The target is the FAD-containing monooxygenase EthA from Bradyrhizobium altum, possibly a single domain of it.

Target sequence: MDFRERISYRGVMIEGMPNMAYTQGYFRSSWTLRCDLVCDWVCRLLAHMREHGHAEVRPIVAAADAGMQRLSWIEADNFNAGYVLRAQDAMFGQGDRQPWRHDMEYAEERVALTAASLQDDALAYR

Starting nanobody, numbered sequentially along the chain: DVQLQASGGGSVQAGGSLRLSCVASQNLPDNVLTGWYRQVPGSQRERVALIARDVTLYAGSVEGRFTISRDNAKNSIYLQMNNLKPEDSAVYYCRALEYGSYWGQGTQVTVSS

This is the structural model for those sequences.
Amino acid sequence: MDFRERISYRGVMIEGMPNMAYTQGYFRSSWTLRCDLVCDWVCRLLAHMREHGHAEVRPIVAAADAGMQRLSWIEADNFNAGYVLRAQDAMFGQGDRQPWRHDMEYAEERVALTAASLQDDALAYR
Amino acid sequence: DVQLQASGGGSVQAGGSLRLSCVASQNLPDNVLTGWYRQVPGSQRERVALIARDVTLYAGSVEGRFTISRDNAKNSIYLQMNNLKPEDSAVYYCRALEYGSYWGQGTQVTVSS
Repeated sequence: MDFRERISYRGVMIEGMPNMAYTQGYFRSSWTLRCDLVCDWVCRLLAHMREHGHAEVRPIVAAADAGMQRLSWIEADNFNAGYVLRAQDAMFGQGDRQPWRHDMEYAEERVALTAASLQDDALAYR
Repeated sequence: DVQLQASGGGSVQAGGSLRLSCVASQNLPDNVLTGWYRQVPGSQRERVALIARDVTLYAGSVEGRFTISRDNAKNSIYLQMNNLKPEDSAVYYCRALEYGSYWGQGTQVTVSS
């Protein structure tokens, strides 16, 4: 599957890609706030994997989400800088619902990432 | 489509209490991000409280006075509002953010001084 055909998992991981997390800051607020959230979530994920003996994790679109609408990685109403818009053709996308959609708002993401279950049908462990 | 129905608004004197309810048309998993927002005419909608599982967040102006809670068996989210102030007067909306930004019908809260 082409990288551009993949979708983001919670704005942290990419569908089908194992053992990979990325950081992206908020475009309209402090960049480091999101980095802190992502790092905290990754640490929780690694602790979970160690506790359960998992060596690999990858996001997989579950059957319940197979029909979701695919959206651009960054929606135009969230941020509209020329260099971001030019990059979207080369980027992965997102889905229209959690865990495949991210709202790029700190308060919402703080609650959502803190509450996210690591026993998630969208996460395949090996 | 998930539909959300907010209720429990009304008129109350300052210092009083109200409990808002929001019922979802479909079962929402307990880790789905949901919350309460409010809007005064002429202003932008503002976040009041959020919940997913047992994780909560409150606006500073309501912290200590409002409590968000969830009853998964009833597919419902509640906002207990205590020690109400005139500035809490607004239309209150509930929302489930993980299922396509669904907004509930608002319920009017009016607090008299």

All structures and binding outcomes here are computed; none has been measured.

## Trial 1: CDR2 and CDR3

L50W, L97V and E98L together make predicted binding much weaker. In the parent sequence, CDR2 residue L50 lies against A107, E108 and V111 on a target helix. In CDR3, L97 grazes target D103 and E98 rests on target Q98. The model cannot place the mutant reliably. Tryptophan may be too large for the space against the helix, though the CDR3 mutations could also be responsible.

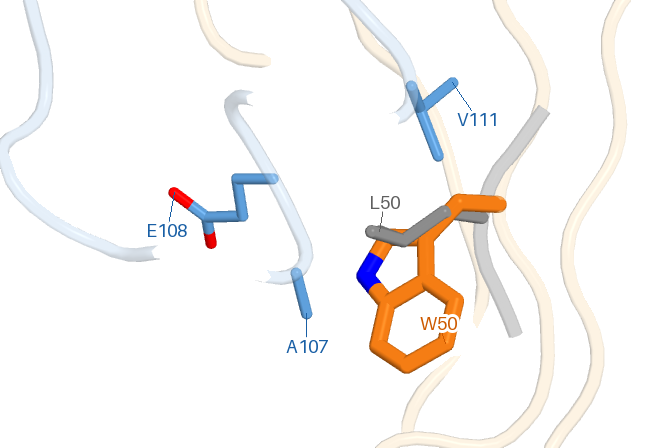
L50W beside target A107, E108 and V111, with the old side chain in gray, the new one in orange and target residues in blue. Throughout, dashed lines are the polar contacts of just the one model drawn; the discussion ignores those that don't recur across predictions.

## Trial 2: CDR1 and CDR2

Pairing L33F with A52N brings a large predicted loss. CDR1 residue L33 sits on target E108 and V111, while A52 just reaches target V111 and A115. Both mutations add bulk near the same valine, and no dependable complex emerges, perhaps because this area has little room to spare.

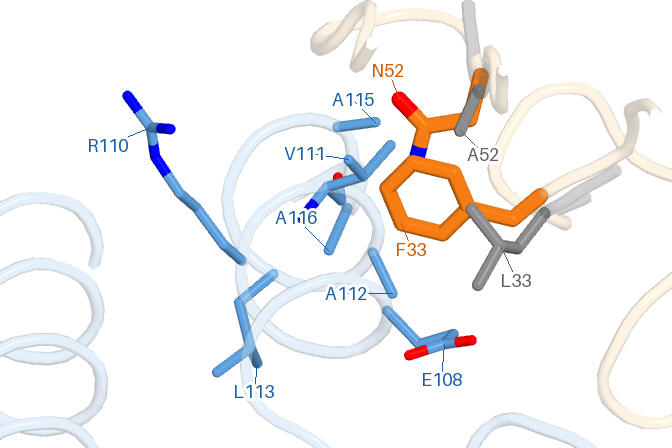
L33F and A52N overlaid on the parent's pose, near target E108, V111 and A115.

## Trial 3: CDR1 and CDR3

L33D with L97I is predicted to be strongly deleterious, leaving the binding mode unresolved. The CDR3 mutation alters only a marginal contact with target D103. Aspartate at 33 is the likelier cause, since it would remove a hydrophobic partner from target V111 and put a negative charge beside target E108.

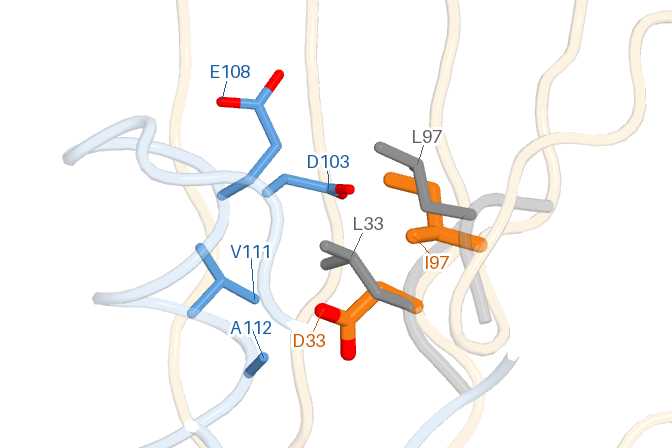
L33D and L97I overlaid on the parent's pose, near target D103, E108 and V111.

## Trial 4: CDR2 and CDR3

With L57F and L97Y, predicted affinity increases. Y97 lies properly against target D103, which leucine only brushed, while F57 keeps the contact with target A107 but gives up V111. Elsewhere, framework R47 gains a salt bridge to target E105 and leans on E108, and the binder's T56 backbone forms a hydrogen bond to target R110. Tyrosine's longer reach plausibly helps, although the mutations are not tested separately. Both enter the parent sequence.

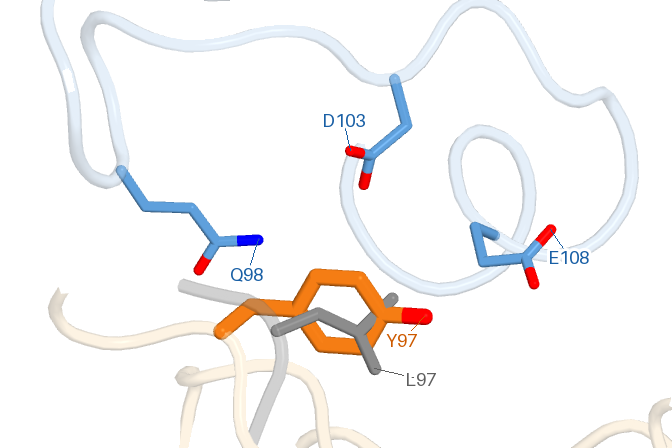
L97Y with target Q98, D103 and E108.

## Trial 5: CDR1 and CDR2

The L33M, L50R variant is far less likely to bind, by the model, which finds no settled placement for it. The two leucines share target E108 and V111. Arginine could in principle pair with the glutamate, but the combination probably disrupts a close nonpolar fit around the valine. The parent sequence keeps both leucines.

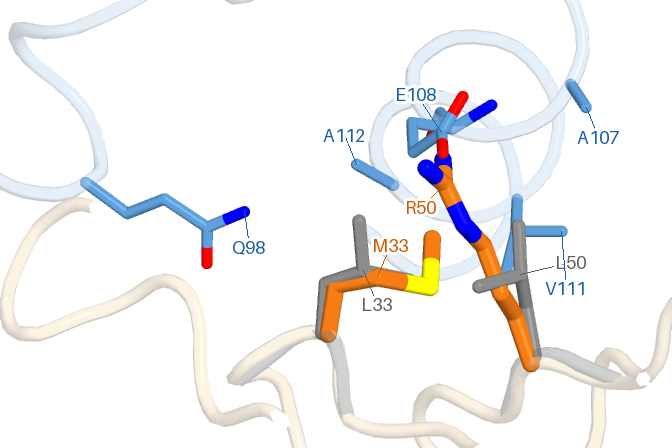
L50R and L33M overlaid on the parent's pose, near target A107, E108 and V111.

## Trial 6: CDR2 and CDR3

Predicted binding is much weaker after L50A and Y97I, and the pose becomes uncertain. Alanine would leave a gap where L50 covers target A107, E108 and V111, and isoleucine lacks the reach that brings Y97 onto target D103. Either could matter, but large, charged and small replacements for L50 have now all accompanied steep losses.

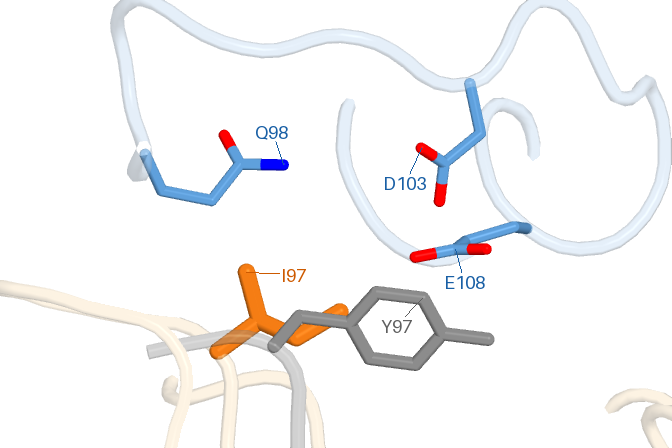
Y97I with target Q98, D103 and E108.

## Trial 7: CDR1 and CDR2

Combining N31I and V55W sharply decreases predicted affinity. The binder's N31 only skims target Q98, A115 and S117, whereas V55 nestles against V111, T114 and A115 on the target helix. No reliable arrangement is found. A spot that suits valine may not hold an indole ring, though losing the polar side chain at 31 may contribute.

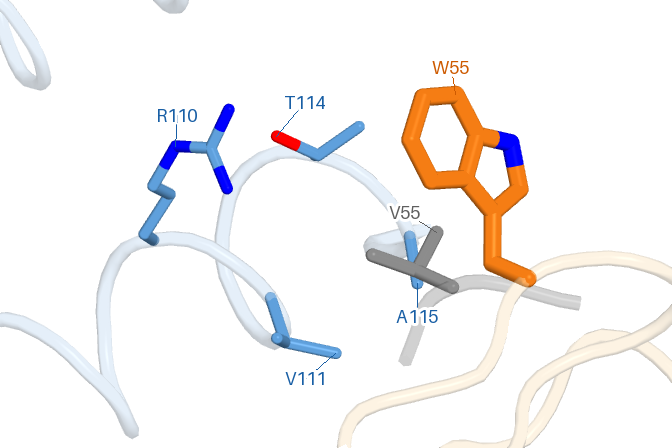
V55W with target R110, V111, T114 and A115.

## Trial 8: CDR3

Y99N with G100D is predicted to be neutral. The binder's Y99 makes only glancing contact with target D96 and R97, and asparagine does much the same, also brushing target Q98. D100 forms a salt bridge to target R101, but the backbone hydrogen bond between G100 and target D96 disappears. The exchange may simply cancel out, and neither mutation is carried forward.

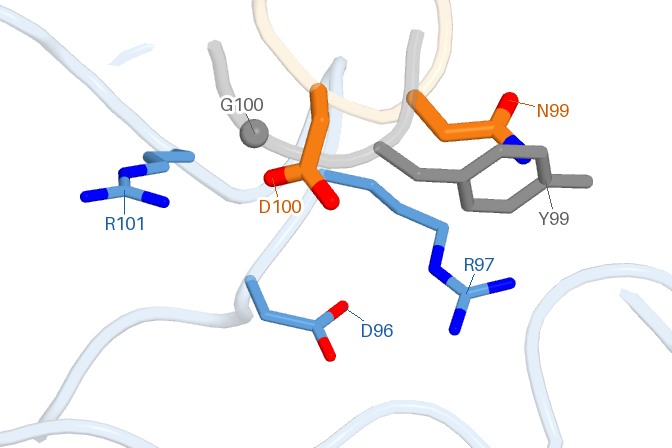
G100D and Y99N with target D96, R97 and R101.

## Trial 9: CDR2 and CDR3

F57D and G100Y give a predicted gain. D57 trades the phenylalanine's contact with target A107 for a salt bridge to target R110. Y100 replaces glycine's backbone interaction by lying along target D96 and R97 and hydrogen bonding to D96.

The surrounding network shifts too. Framework R47 lets go of target E105 and E108, and the binder's R95 takes over the salt bridge to E108. The binder's Y97 and the backbone of Y99 now hydrogen bond to target Q98. Charge pairing at the helix and a closer fit along the target loop may both help, and both mutations join the parent sequence.

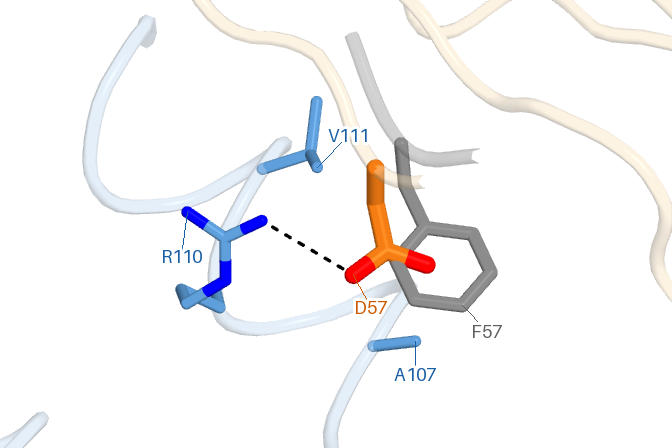
F57D with target A107, R110 and V111.

## Trial 10: CDR2 and CDR3

D57G plus R95I is predicted to be highly deleterious. These mutations remove the binder's salt bridges to target R110 and E108, respectively, and the model no longer settles on a complex. Those charge pairs probably help orient the nanobody on the helix, though their separate contributions are unknown.

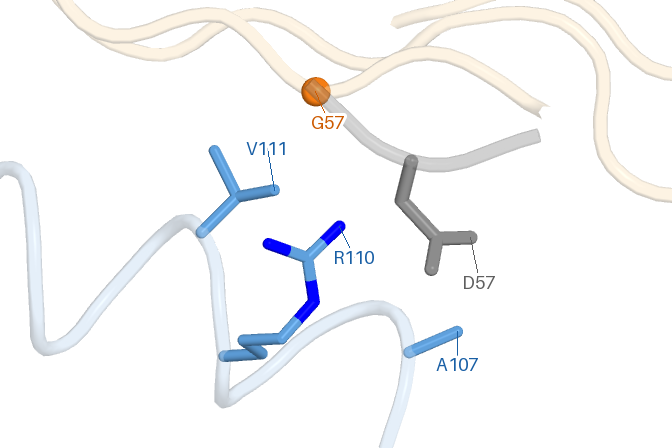
D57G with target A107, R110 and V111.

## Trial 11: CDR1, CDR2 and CDR3

Predicted affinity decreases with N31G, D57L and Y100P. G31 loses the asparagine's contact with target A115, and L57 touches target V111 instead of pairing with R110. P100 merely grazes target D96 and R101, giving up tyrosine's hydrogen bond and broad contact.

The binder also loses the T56 hydrogen bond to target R110 and the L50 contact with A107, while R47 replaces R95 as the partner of target E108. New contacts from L33 to target M104 and from V55 to target A115 apparently do not compensate.

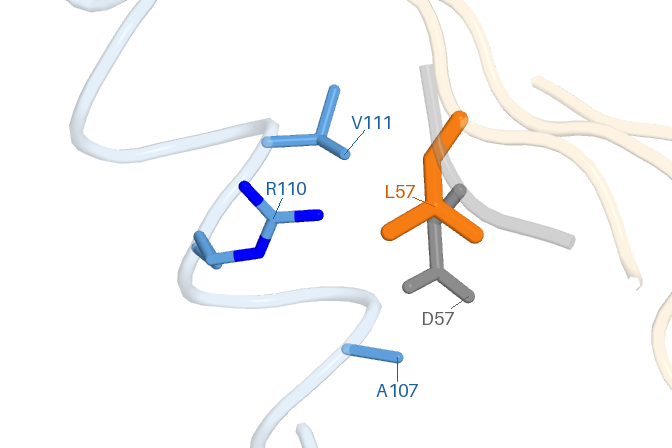
D57L with target A107, R110 and V111.

## Trial 12: CDR1 and CDR2

A large predicted loss follows L33K and I51S, with no trustworthy pose. Lysine might seem a match for target E108, but L33 also covers V111, where a charge is probably unwelcome. The binder's I51 hardly meets that valine, so any effect of serine could come through the structure of the nanobody itself.

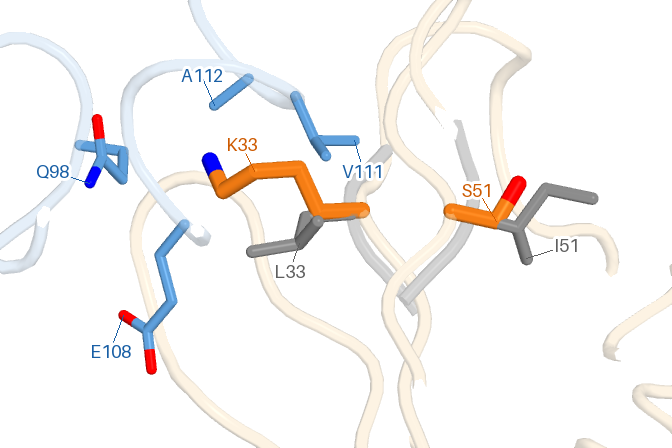
L33K and I51S overlaid on the parent's pose, near target E108, V111 and A112.

## Trial 13: CDR2 and CDR3

T56V and Y97E leave predicted binding about the same. V56 keeps the hydrogen bond to target R110, as expected for an interaction made by the backbone. E97 preserves tyrosine's contact and hydrogen bond with target Q98, but loses those with D103 and brings a like charge close to it. The binder's R95 gains a salt bridge to D103, perhaps offsetting the repulsion, while Y100 loses its hydrogen bond to target D96. The parent sequence is unchanged.

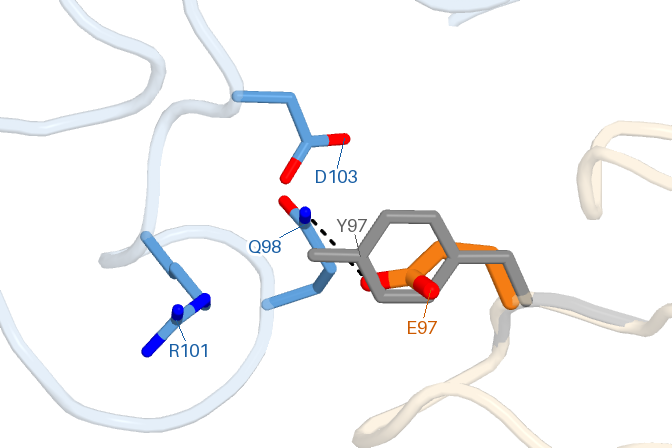
Y97E with target Q98, R101 and D103.

## Trial 14: CDR2 and CDR3

By the model, D57I with Y99D is much less likely to bind, and its position on the target is undetermined. Isoleucine cannot form the salt bridge to target R110. Y99 by now rests on target R97 and shares a backbone hydrogen bond with target Q98, and aspartate may disturb that fit. Since leucine at 57 still allowed a pose in trial 11, the missing salt bridge is probably not the whole explanation.

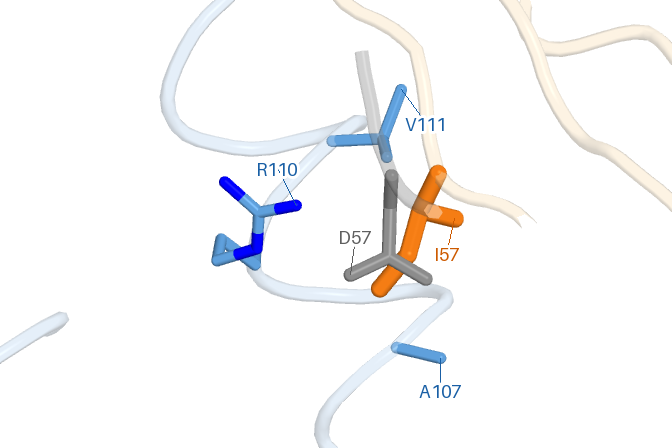
D57I with target A107, R110 and V111.

## Trial 15: CDR1 and CDR3

N31D, E98F and S101D are together predicted to be beneficial. D31 exchanges the contact with target A115 for a hydrogen bond to the backbone of target S117, a good use of a carboxylate. The binder's F98 only brushes target Q98, as glutamate did in the parent sequence, and its residue 101 has no lasting contact before or after.

The binder's L33 and Y97 now reach target M104, and V55 gains A115, although L50 leaves target A107 and Y100 loses its hydrogen bond to D96. D31 offers the most direct explanation, but the CDR3 mutations may act indirectly. All three are carried forward.

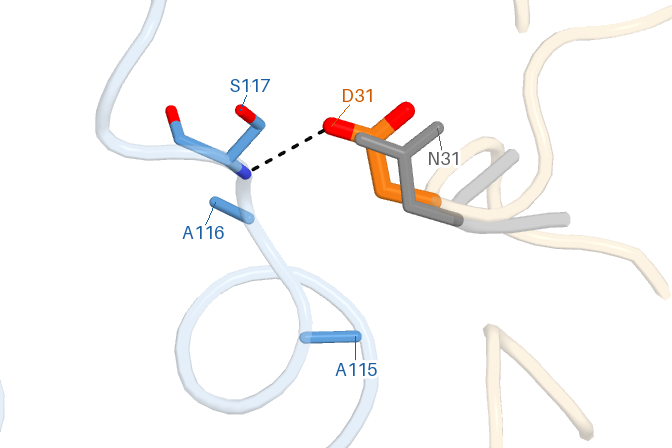
N31D with target A115, A116 and S117.

## Trial 16: CDR1 and CDR2

With L33E and A52V, predicted binding is far weaker and no convincing complex forms. L33 now spans target M104, E108 and V111, so glutamate would put a charge between hydrophobic side chains and next to another acid. Valine at 52 could also crowd target V111 and A115, which alanine only just reaches.

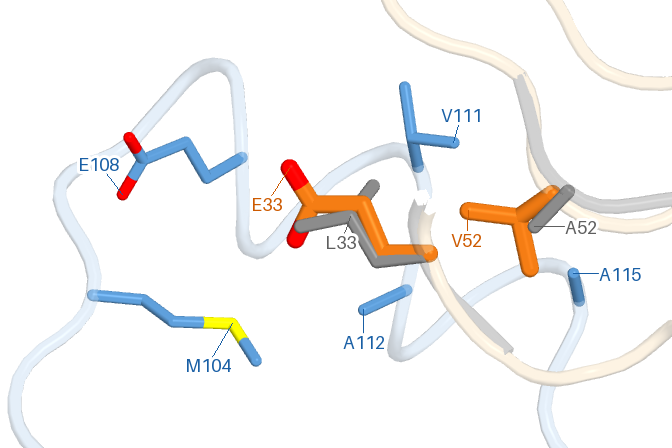
L33E and A52V overlaid on the parent's pose, near target M104, E108, V111 and A115.

## Trial 17: CDR1 and CDR3

D31I and Y97M produce a predicted loss. I31 cannot make the side-chain hydrogen bond to target S117 and only skims it and A115. Y97 hydrogen bonds to target Q98 and D103 and lies against M104, whereas methionine makes only faint contacts in the area. The binder's L50 regains target A107, but L33 loses M104 and D101 comes close to the like-charged target D103. Both sites seem to prefer a side chain that can hydrogen bond.

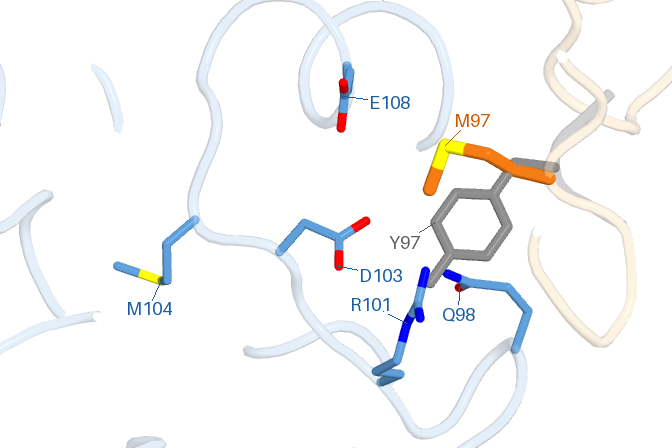
Y97M with target Q98, R101, D103, M104 and E108.

## Trial 18: CDR3

Y97L combined with Y100P decreases predicted affinity. L97 touches target R101 and makes a backbone hydrogen bond with target Q98, but abandons D103 and M104. P100 keeps target D96 and loses R97. The backbones of the binder's D31 and L33 pick up target Q98, and L50 regains A107, yet L33 loses M104 and Y99 loses its backbone bond to Q98. The rearranged contacts appear to be a poor substitute for the tyrosines, and the parent sequence stands.

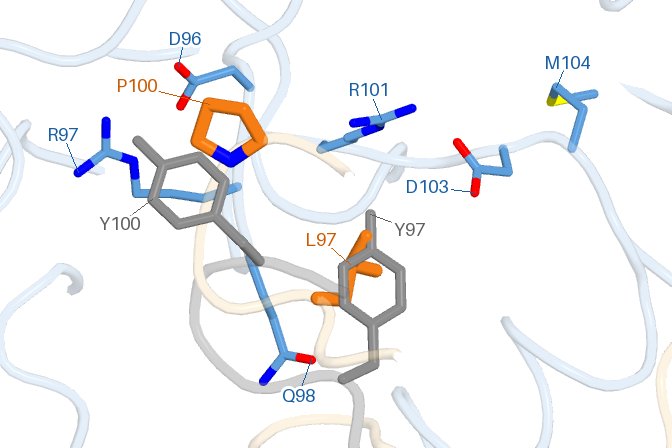
Y97L and Y100P with target D96, R97, Q98, R101, D103 and M104.

## What the predictions favor

The best design comes from trial 15 and carries N31D, L57D, L97Y, E98F, G100Y and S101D relative to the start. Its predicted binding is much stronger, and its interface is modelled with confidence.

Final sequence: DVQLQASGGGSVQAGGSLRLSCVASQNLPDDVLTGWYRQVPGSQRERVALIARDVTDYAGSVEGRFTISRDNAKNSIYLQMNNLKPEDSAVYYCRAYFYYDYWGQGTQVTVSS

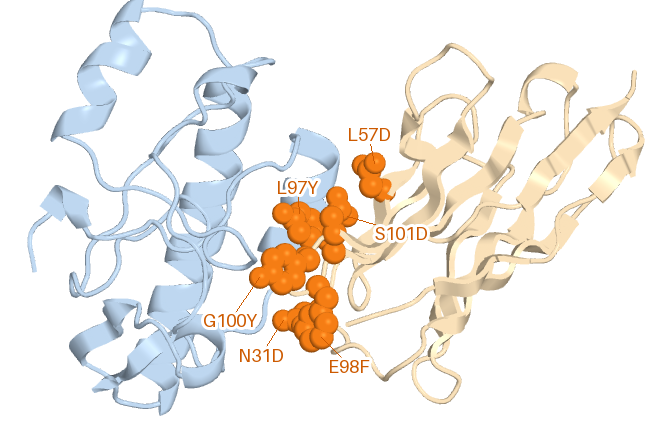
The final complex, with the target in pale blue, the binder in pale orange and side chains that differ from the start as orange spheres.

The predictions favor compact hydrophobic side chains around target V111, supplied by the binder's L33, L50 and V55. Polar partners border this patch: binder D57 and the backbone at 56 engage target R110, while R95 and framework Y37 engage target E108. Past the end of the helix, binder R53 and D31 hydrogen bond to the backbones of target A115 and S117, respectively.

Along the target loop from D96 to M104, the model favors tyrosines at binder positions 97 and 100, with Y99 adding side-chain and backbone contacts. Position 97 seems to need reach and hydrogen bonding to target Q98, which glutamate also provides. Binder positions 98 and 101 have little direct role.

Because every trial combines mutations, these preferences are inferences. They argue against replacing L33 or L50, adding bulk at 52 or 55, putting proline at 100 or an aliphatic side chain at 31 or 97, and removing the charged partners of target R110 and E108.